# Antibody substitutions against a glutathione S-transferase family protein

The target is a glutathione S-transferase family protein from Alphaproteobacteria.

Target sequence: MAADIRLIAVPTSPFAARVKIQAYEKGLDLEITDPPGGFGSEQLYALNPFGKIPILMIGDQALVESSAIQEYLEDIHPTPSLRGRDALETARIRAFIRAVDLYLFPLLFTLRGMGASADASARAAVIKDLKQVVARLAELCGDKGYVCGEQLSLADCALAPAYFYTKLFLTAQGAQNPFADHKVFCDWWEKAGGEKSVMRGFDELREAVARKA

Starting antibody Fv, numbered sequentially along each chain: VH: DVQLQESGPSLVKPSQTLSLTCSVTGDVSKAKALSWIRKFPGNRLEYMGFVLTDTDKFYNPSLKSRISITRDTSKNQYYLDLNSVTTEDTATYYCANYMQVYWGQGTLVTVSA VL: DIVLTQSPATLSVTPGNSVSLSCRASQSSKIVIHWYQQKSHESPRLLIKYDDELQSGIPSRFSGSGSGTDFTLSINSVETEDFGMYFCQQRGLDPFTFGGGTKLEIK

In silico complex, binder last:
């Protein structure tokens, strides 16, 4: 039963999107199913004690954390590899993913959670911090149109949904897309953003967001 | 499932505004992101634009100064306005969801004096 | 704008035979191709998305392939309900553009 896997996810999840882009690049037909019982349910907590998605089901076994899911998928479906050419390049791929998850996504979730009633000064402060994090990520990003090296990697899979939501949330507030201020991310948009798997990931996120509006 | 249906005039005079409505029924969530496409005589298709949210829209540059795509989410209706029409705007007009899985039946609009 | 050139303009075929319809893009980067069928007096129907993925509910005799600038819709063992117009569309760059179409007709 080597191919009995499915992803528990919702269409708007940026962490599910990074796994889906990886799957598309590998030509994997990854079945997607809804969180059982919904968010906050006993059924979901039984699969992930933190109650979060995505969750990869391998038969009856649950694997949690999108980056761990991605590493597992690299191990069981190694071609094409979305890791680096050597250990150091692979470590830099993983470091970039950690930076996105530790420094960028918390600010995006803060901005999303503020709503219309939030103080304008507090919102402006979050947007300022977001722009600074994007500038720091630019210092980590490679200059060949991909985050690392010259081909699509797990770091690009992580960047794509983060790029999408950063642009969406900031332009909805009348701010510019902060990635457009940095040449490496403009080059990334033109090259990695032009990969079929990434374009499909953007397309699906746009439709998912529209359905929720 | 979801159904899309175009409605509006079948005849419009040159220089007037062509106004069409796409009404969405059934599982309306499947068509909240909506496109307009037209088919000219001779079987040429043109993607006119889409609306995803009030701030996420696209208009084909060839139409940008003349086209407006809007929505009324309370009525599940989507609107196409095309200003200053000419006989070259004679076509069958379709609405479709953003992914173009679900299409309306199409409505022929003739522009003639 | 991305120009999509479909060939042939008309293809006559006897039911039971297999055919391939060509779509050529004016550039290779940022191109994904969707394919549509339109029968007389009907709306377009999505057949293939993202170059090669069969849309749900479409018979398996339809398939898509291609890379770079050259894309193909294949119909294995054409059936009488398959006659009509076929269009390719690129969805990689704004504005999305369609090919000029291929008419599949009975020989």
């Amino acid at each position: 039963m080597a191919a009995d896997i499915r992803l528990i996810a919702v269409p708007t999840s940026p962490f599910a999107a990074r796994v889906k882009i990886q799957a598309y690049e590998k030509g994997l037909d990854l079945e997607i199913t809804d969180p059982p019982g919904g968010f906050g349910s006993e059924q979901l907590y039984a699969l992930n004690p933190f109650g979060k998605i995505p969750i990869l089901m391998i038969g009856d076994q649950a694997l949690v954390e999108s980056s761990a899911i991605q590493e597992y998928l690299e191990d069981i479906h190694p071609t094409p590899s979305l890791r680096g050419r050597d250990a150091l390049e692979t470590a830099r791929i993983r470091a970039f993913i950690r930076a996105v998850d530790l420094y960028l996504f918390p600010l995006l979730f803060t901005l999303r959670g503020m709503g219309a009633s939030a103080d304008a000064s507090a919102r402006a402060a979050v947007i300022k911090d977001l722009k600074q994090v994007v500038a720091r990520l630019a210092e980590l990003c490679g200059d060949k149109g991909y985050v690392c090296g010259e081909q699509l990697s797990l770091a690009d899979c992580a960047l794509a949904p983060a790029y999408f939501y950063t642009k969406l949330f900031l332009t909805a507030q009348g701010a510019q897309n902060p990635f457009a201020d940095h040449k490496v991310f403009c080059d990334w948009w033109e090259k990695a953003g032009g990969e079929k798997s990434v374009m499909r990931g953007f397309d699906e996120l746009r439709e998912a967001v529209a359905r929720k509006a | 499932d979801v159904q899309l249906q175009e409605s509006g005039p079948s005849l419009v005079k040159p220089s007037q505004t062509l106004s069409l409505t796409c009404s969405v029924t059934g599982d309306v969530s499947k068509a909240k992101a909506l496109s307009w496409i037209r088919k000219f005589p001779g079987n040429r298709l043109e993607y006119m634009g889409f609306v995803l949210t009030d701030t996420d829209k696209f208009y084909n540059p060839s139409l940008k100064s003349r086209i407006s795509i809007t929505r009324d989410t309370s009525k599940n209706q989507y609107y196409l306005d095309l200003n200053s029409v000419t006989t070259e705007d004679t076509a069958t007009y379709y609405c479709a969801n953003y992914m173009q899985v679900y299409w309306g039946q199409g409505t022929l609009v003739t522009v003639s004096a | 704008d991305i120009v999509l050139t479909q060939s042939p303009a008309t293809l006559s075929v006897t039911p039971g035979n297999s055919v391939s319809l060509s779509c050529r893009a004016s550039q290779s980067s940022k191109i994904v191709i969707h394919w549509y069928q339109q029968k007389s007096h009907e709306s377009p129907r999505l057949l293939i998305k993202y170059d090669d993925e069969l849309q749900s509910g479409i018979p398996s005799r339809f398939s898509g392939s291609g890379s770079g600038t050259d894309f193909t819709l294949s119909i294995n063992s054409v059936e009488t309900e398959d006659f009509g117009m076929y269009f390719c569309q690129q969805r990689g760059l704004d504005p999305f553009t369609f090919g000029g179409g291929t008419k599949l007709e009975i020989k």

All structures here are computer models, and the effects on binding are predicted from them rather than measured.

## The light chain at K196, R200 and D203

The first candidate combines light V32Y and light Y50R. V32, in CDR-L1, rests against target K196, while Y50, in CDR-L2, lies against target R200 and hydrogen-bonds to D203. This variant is predicted to bind far less strongly than the starting design, which remains the current lead. It has no reliable modelled pose. Arginine could repel R200 and tyrosine could crowd K196, but the effects cannot be separated.

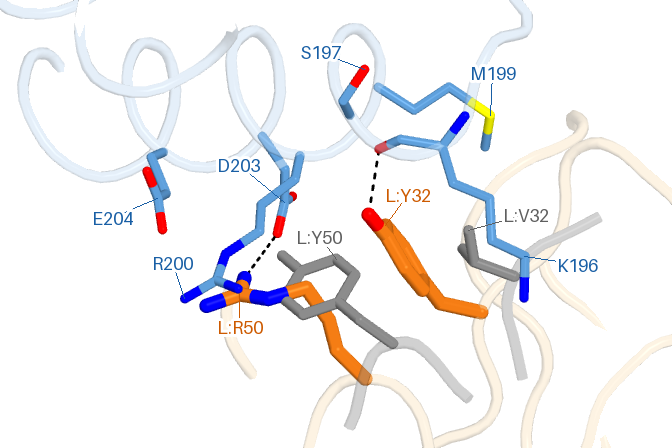
Light V32Y and Y50R near target K196, R200 and D203, with old side chains gray, new ones orange and target residues blue. The close-ups each come from a single predicted structure, whose polar contacts are dashed; the discussion ignores those that don't recur across predictions.

Light D52G replaces a CDR-L2 aspartate that only grazes target K196. Carrying it, the binder is predicted to bind about as well as the current lead, and the substitution is not kept. Glycine makes no consistent target contact, suggesting that the aspartate contributes little at this stage.

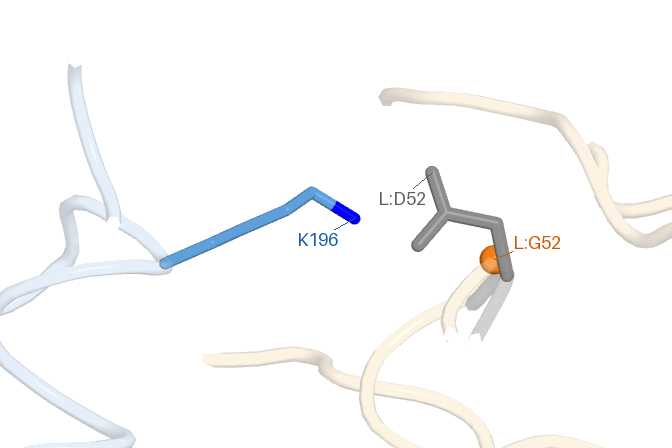
Light D52G beside target K196.

Light Y50W enlarges the ring that meets target R200 and D203. In the prediction it hurts binding, so tyrosine stays. Tryptophan contacts M199, R200 and D203, and light K49 no longer sits near the like-charged R200. However, the hydrogen bond to D203 is gone, and extra surface apparently cannot replace it.

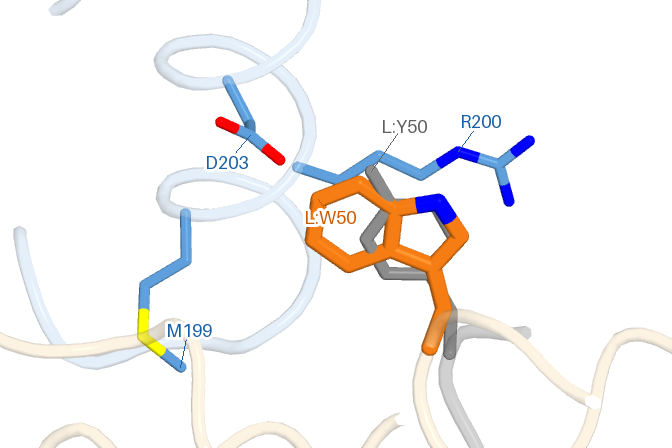
Light Y50W with target M199, R200 and D203.

## Side chains facing D203

The next candidate pairs heavy Y98V with light Y50A. Y98, in CDR-H3, sits against target D203 and hydrogen-bonds to it, sharing that partner with light Y50. The variant is predicted to bind much less strongly and is dropped. No dependable pose emerges, plausibly because D203 loses its tyrosine partners on both chains, though neither substitution can be blamed individually.

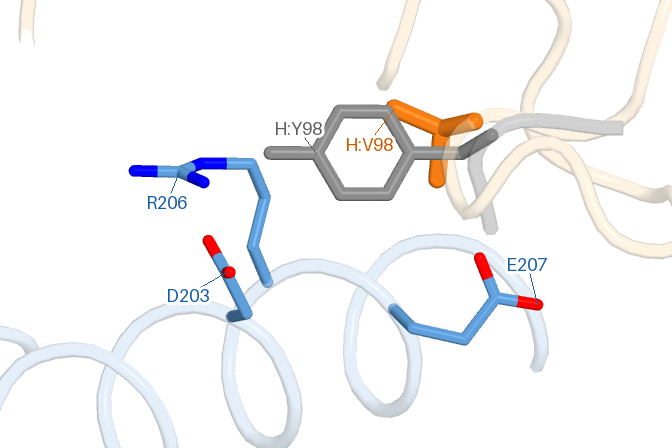
Heavy Y98V, one of the paired substitutions, near target D203, R206 and E207.

Light Y50N puts a small amide in place of the ring contacting target R200 and D203. With it, the binder is expected to bind far worse than the current lead, and it is set aside. The model finds no convincing pose. Asparagine can donate hydrogen bonds, but is likely too short to reach D203 while covering R200.

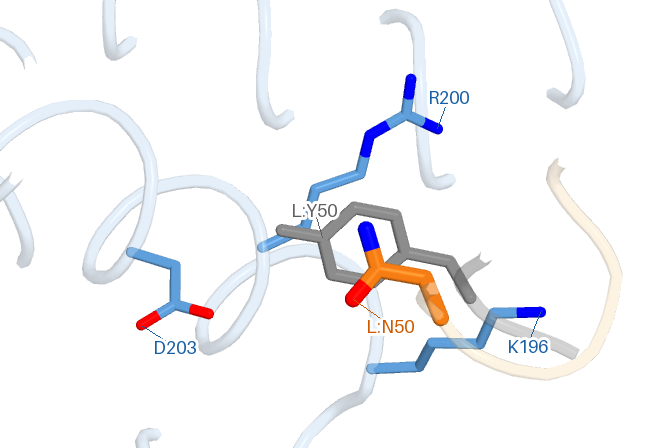
Light Y50N near target K196, R200 and D203.

Heavy Y98G removes the side chain that leans on and hydrogen-bonds to target D203. Its computed effect is a large loss of binding, and it is discarded. The pose becomes uncertain even with light Y50 intact, so Y98 appears important in its own right. Glycine may also loosen the loop.

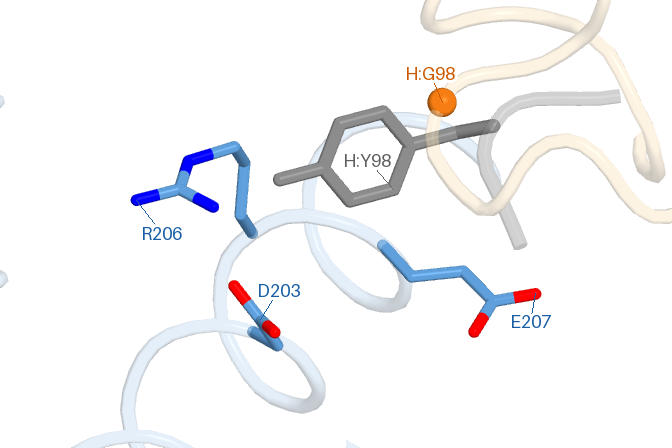
Heavy Y98G near target D203, R206 and E207.

Light R91N replaces a CDR-L3 arginine that forms a salt bridge with target D203. The variant is expected to bind about as strongly as the current lead, which stays unchanged. Asparagine has no persistent target contact. Light D51 also loses its salt bridge to K196, while light K49 is no longer near R200. The arginine's bridge seems dispensable, perhaps because the tyrosines still engage D203.

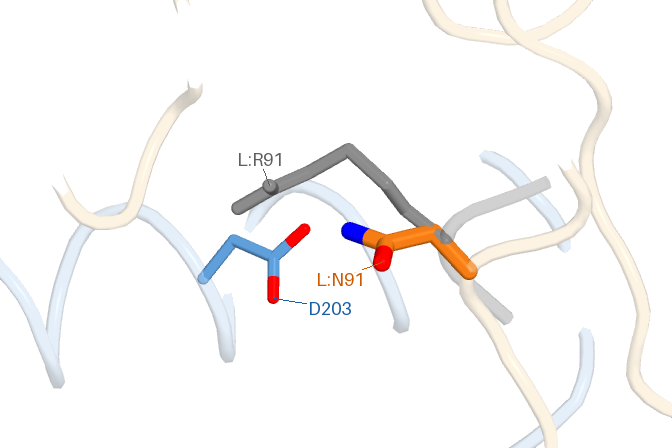
Light R91N beside target D203.

Light Y50H offers a smaller aromatic ring where tyrosine touches target R200 and D203. Carrying it, the binder is predicted to bind far worse than the current lead, and it is not retained. No trustworthy pose results. Aromatic character alone seems insufficient, since histidine lacks tyrosine's reach and its terminal hydroxyl.

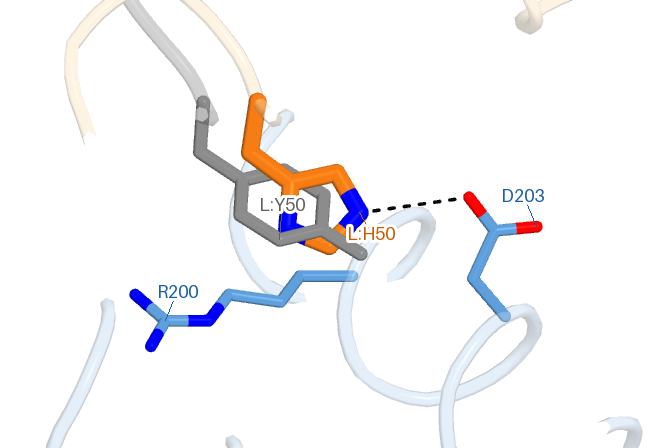
Light Y50H with target R200 and D203.

Heavy Y98K and light Y50E together replace the tyrosines bonded to target D203 with charged residues. The pair appears very harmful to predicted binding and is dropped. Lysine could in principle pair with D203 and glutamate with R200, yet the complex has no well-defined pose. Charge matching evidently does not replace the rings in this combination.

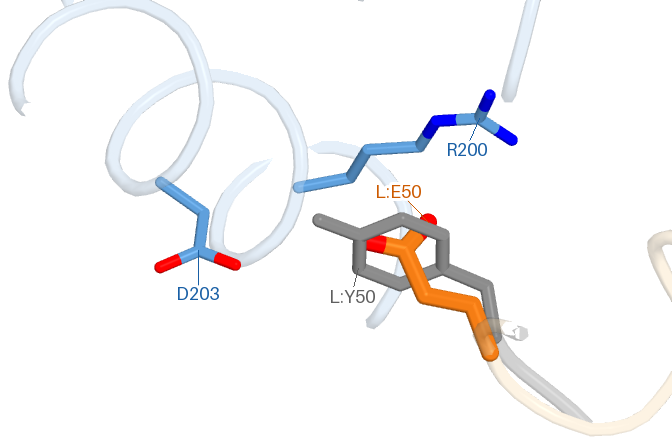
Light Y50E near target R200 and D203, with the variant laid onto the earlier design's pose.

## CDR-H2, CDR-L2 and the neighbors of D203

Heavy D56E and light E53I come as one candidate. D56, in CDR-H2, brushes target R206, and E53, in CDR-L2, forms a salt bridge with R200. This variant is predicted to bind more strongly and becomes the current lead, with both substitutions carried forward. E56 reaches target L168, I53 only skims R200, and light Y50 gains contact with K196. Glutamate's extra length may help, or CDR-L2 may settle better, but neither substitution is tested alone.

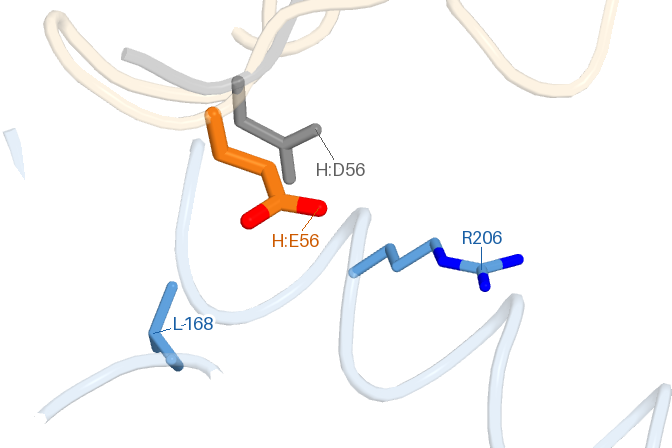
Heavy D56E with target L168 and R206.

Heavy Y98Q changes a tyrosine that, in the current lead, lies against and hydrogen-bonds to both target D203 and R206. With glutamine, the binder is expected to bind worse, so Y98 stays. Q98 makes only glancing contact with D203, R206 and E207, although heavy L52 picks up A210. A flexible amide probably cannot hold these neighbors as the rigid phenol ring does.

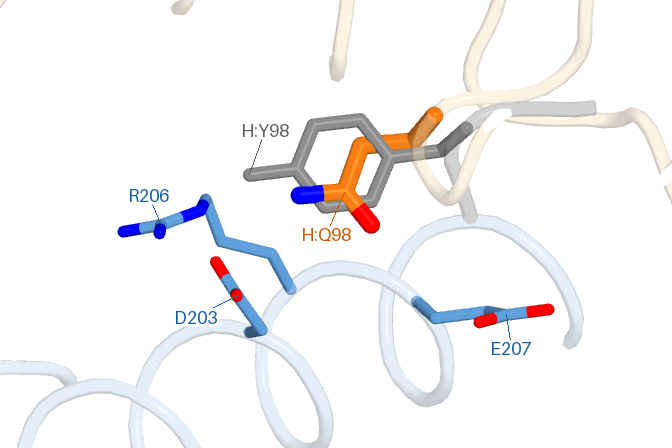
Heavy Y98Q with target D203, R206 and E207.

Light I53P replaces the isoleucine that lightly touches target R200. It is computed to hurt binding greatly and is not kept. Proline makes no lasting target contact. Light Y50 and D52 lose K196, where D52 has a salt bridge in the current lead, and heavy K32 loses A210. New contacts, from light S29 to the E190 backbone, light K30 to W189 and heavy L52 to A210, do not compensate. Proline's constrained backbone may distort CDR-L2.

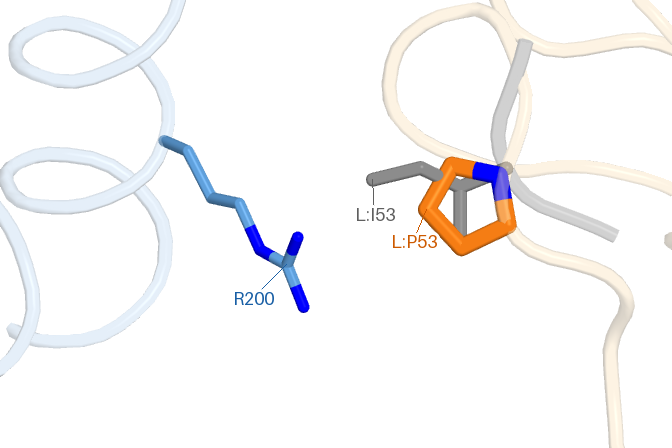
Light I53P beside target R200.

Light R91Y replaces an arginine that now only grazes target D203. The variant is predicted to bind less strongly and is set aside. Y91 rests on D203 and hydrogen-bonds to it, so the contacts do not explain the decline. Another ring might crowd the existing tyrosines.

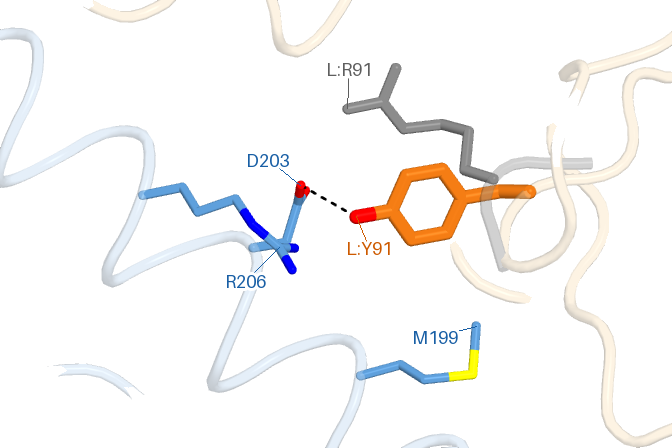
Light R91Y near target M199, D203 and R206.

Light D51Y replaces the CDR-L2 aspartate that forms a salt bridge with target K196. Carrying it, the binder is predicted to bind far worse than the current lead, so D51 stays. The ring lies against K196 but offers no countercharge. Light Y50 loses K196 and heavy K32 loses A210, while heavy L52, heavy Y98 and light K30 gain A210, E207 and W189 respectively. Since light R91N loses the same bridge harmlessly in the starting design, bulk may matter here as well as charge.

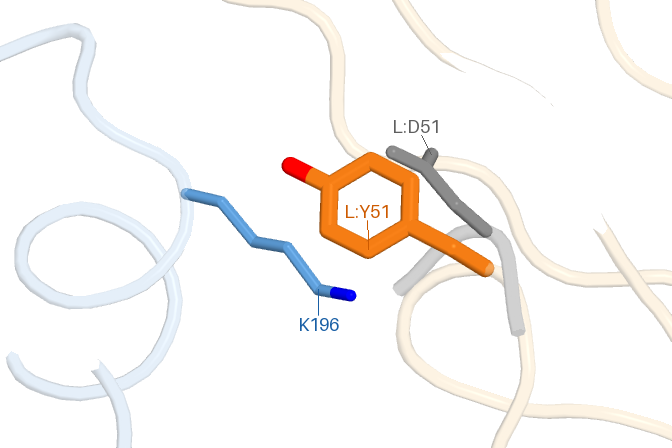
Light D51Y beside target K196.

## CDR-H2 and CDR-L3

Heavy L52V shortens a CDR-H2 leucine that rests on target R206. In the prediction it helps binding, and this candidate becomes the current lead. Valine keeps R206 and also contacts A210. Its compact, branched shape may let the loop sit closer to the helix.

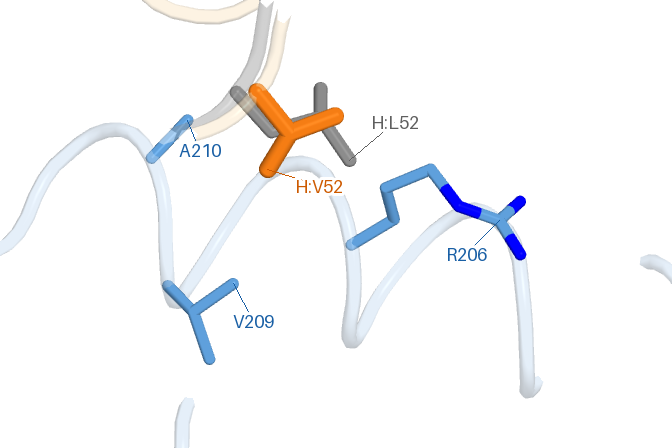
Heavy L52V with target R206, V209 and A210.

Light P95H replaces a CDR-L3 proline with no regular target contact. The variant is expected to bind more strongly and takes over as the current lead. Histidine has no regular target contact either, but heavy T55 gains T171, heavy E56 forms a salt bridge with K167, and light K30 trades contact with E190 and G194 for a bridge to E195. Light K49 is no longer near R200. The benefit is likely indirect, perhaps through loop shape or the pairing of the chains.

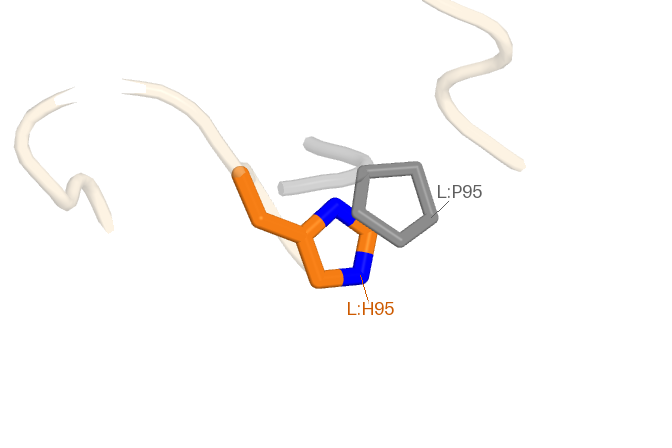
Light P95H, with no target residue close enough to be drawn.

## What the target wants from a binder

The best design carries heavy L52V and D56E with light E53I and P95H. It is predicted to bind far better than the start, with a confidently modelled interface.

Its sequence: VH: DVQLQESGPSLVKPSQTLSLTCSVTGDVSKAKALSWIRKFPGNRLEYMGFVVTDTEKFYNPSLKSRISITRDTSKNQYYLDLNSVTTEDTATYYCANYMQVYWGQGTLVTVSA VL: DIVLTQSPATLSVTPGNSVSLSCRASQSSKIVIHWYQQKSHESPRLLIKYDDILQSGIPSRFSGSGSGTDFTLSINSVETEDFGMYFCQQRGLDHFTFGGGTKLEIK

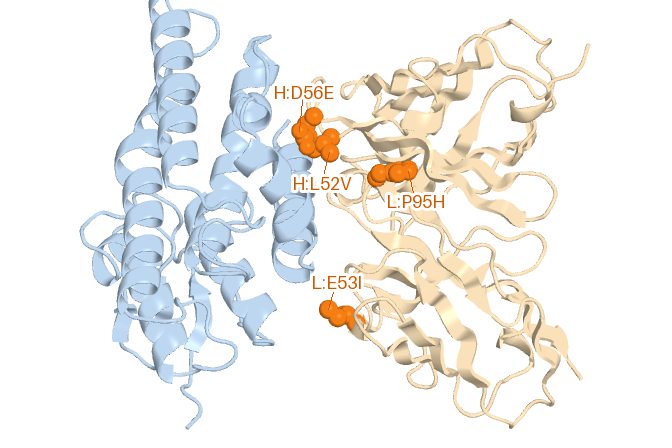
The whole final complex, with the target pale blue, the binder pale orange and side chains that differ from the start as orange spheres.

The predictions favor tyrosines at light 50 and heavy 98. Their hydroxyls hydrogen-bond to target D203 while their rings lie against R200 and R206 respectively. Every candidate replacing either one fares worse.

Around this core, the models favor a small acid at light 51 for K196 and a compact hydrophobic residue at heavy 52 for R206 and A210. Heavy E56 bridges K167 and R206 in the best design, though its benefit is only tested together with light I53. Histidine is preferred over proline at light 95. Light L93 sits against W189, G193, M199 and F202, and heavy M99 against D203 and E207, but neither is varied.

In the starting design, light 52 tolerates glycine and light 91 tolerates asparagine. The predictions argue against tyrosine at light 51 or 91, proline at light 53, and assuming that an added contact means stronger predicted binding.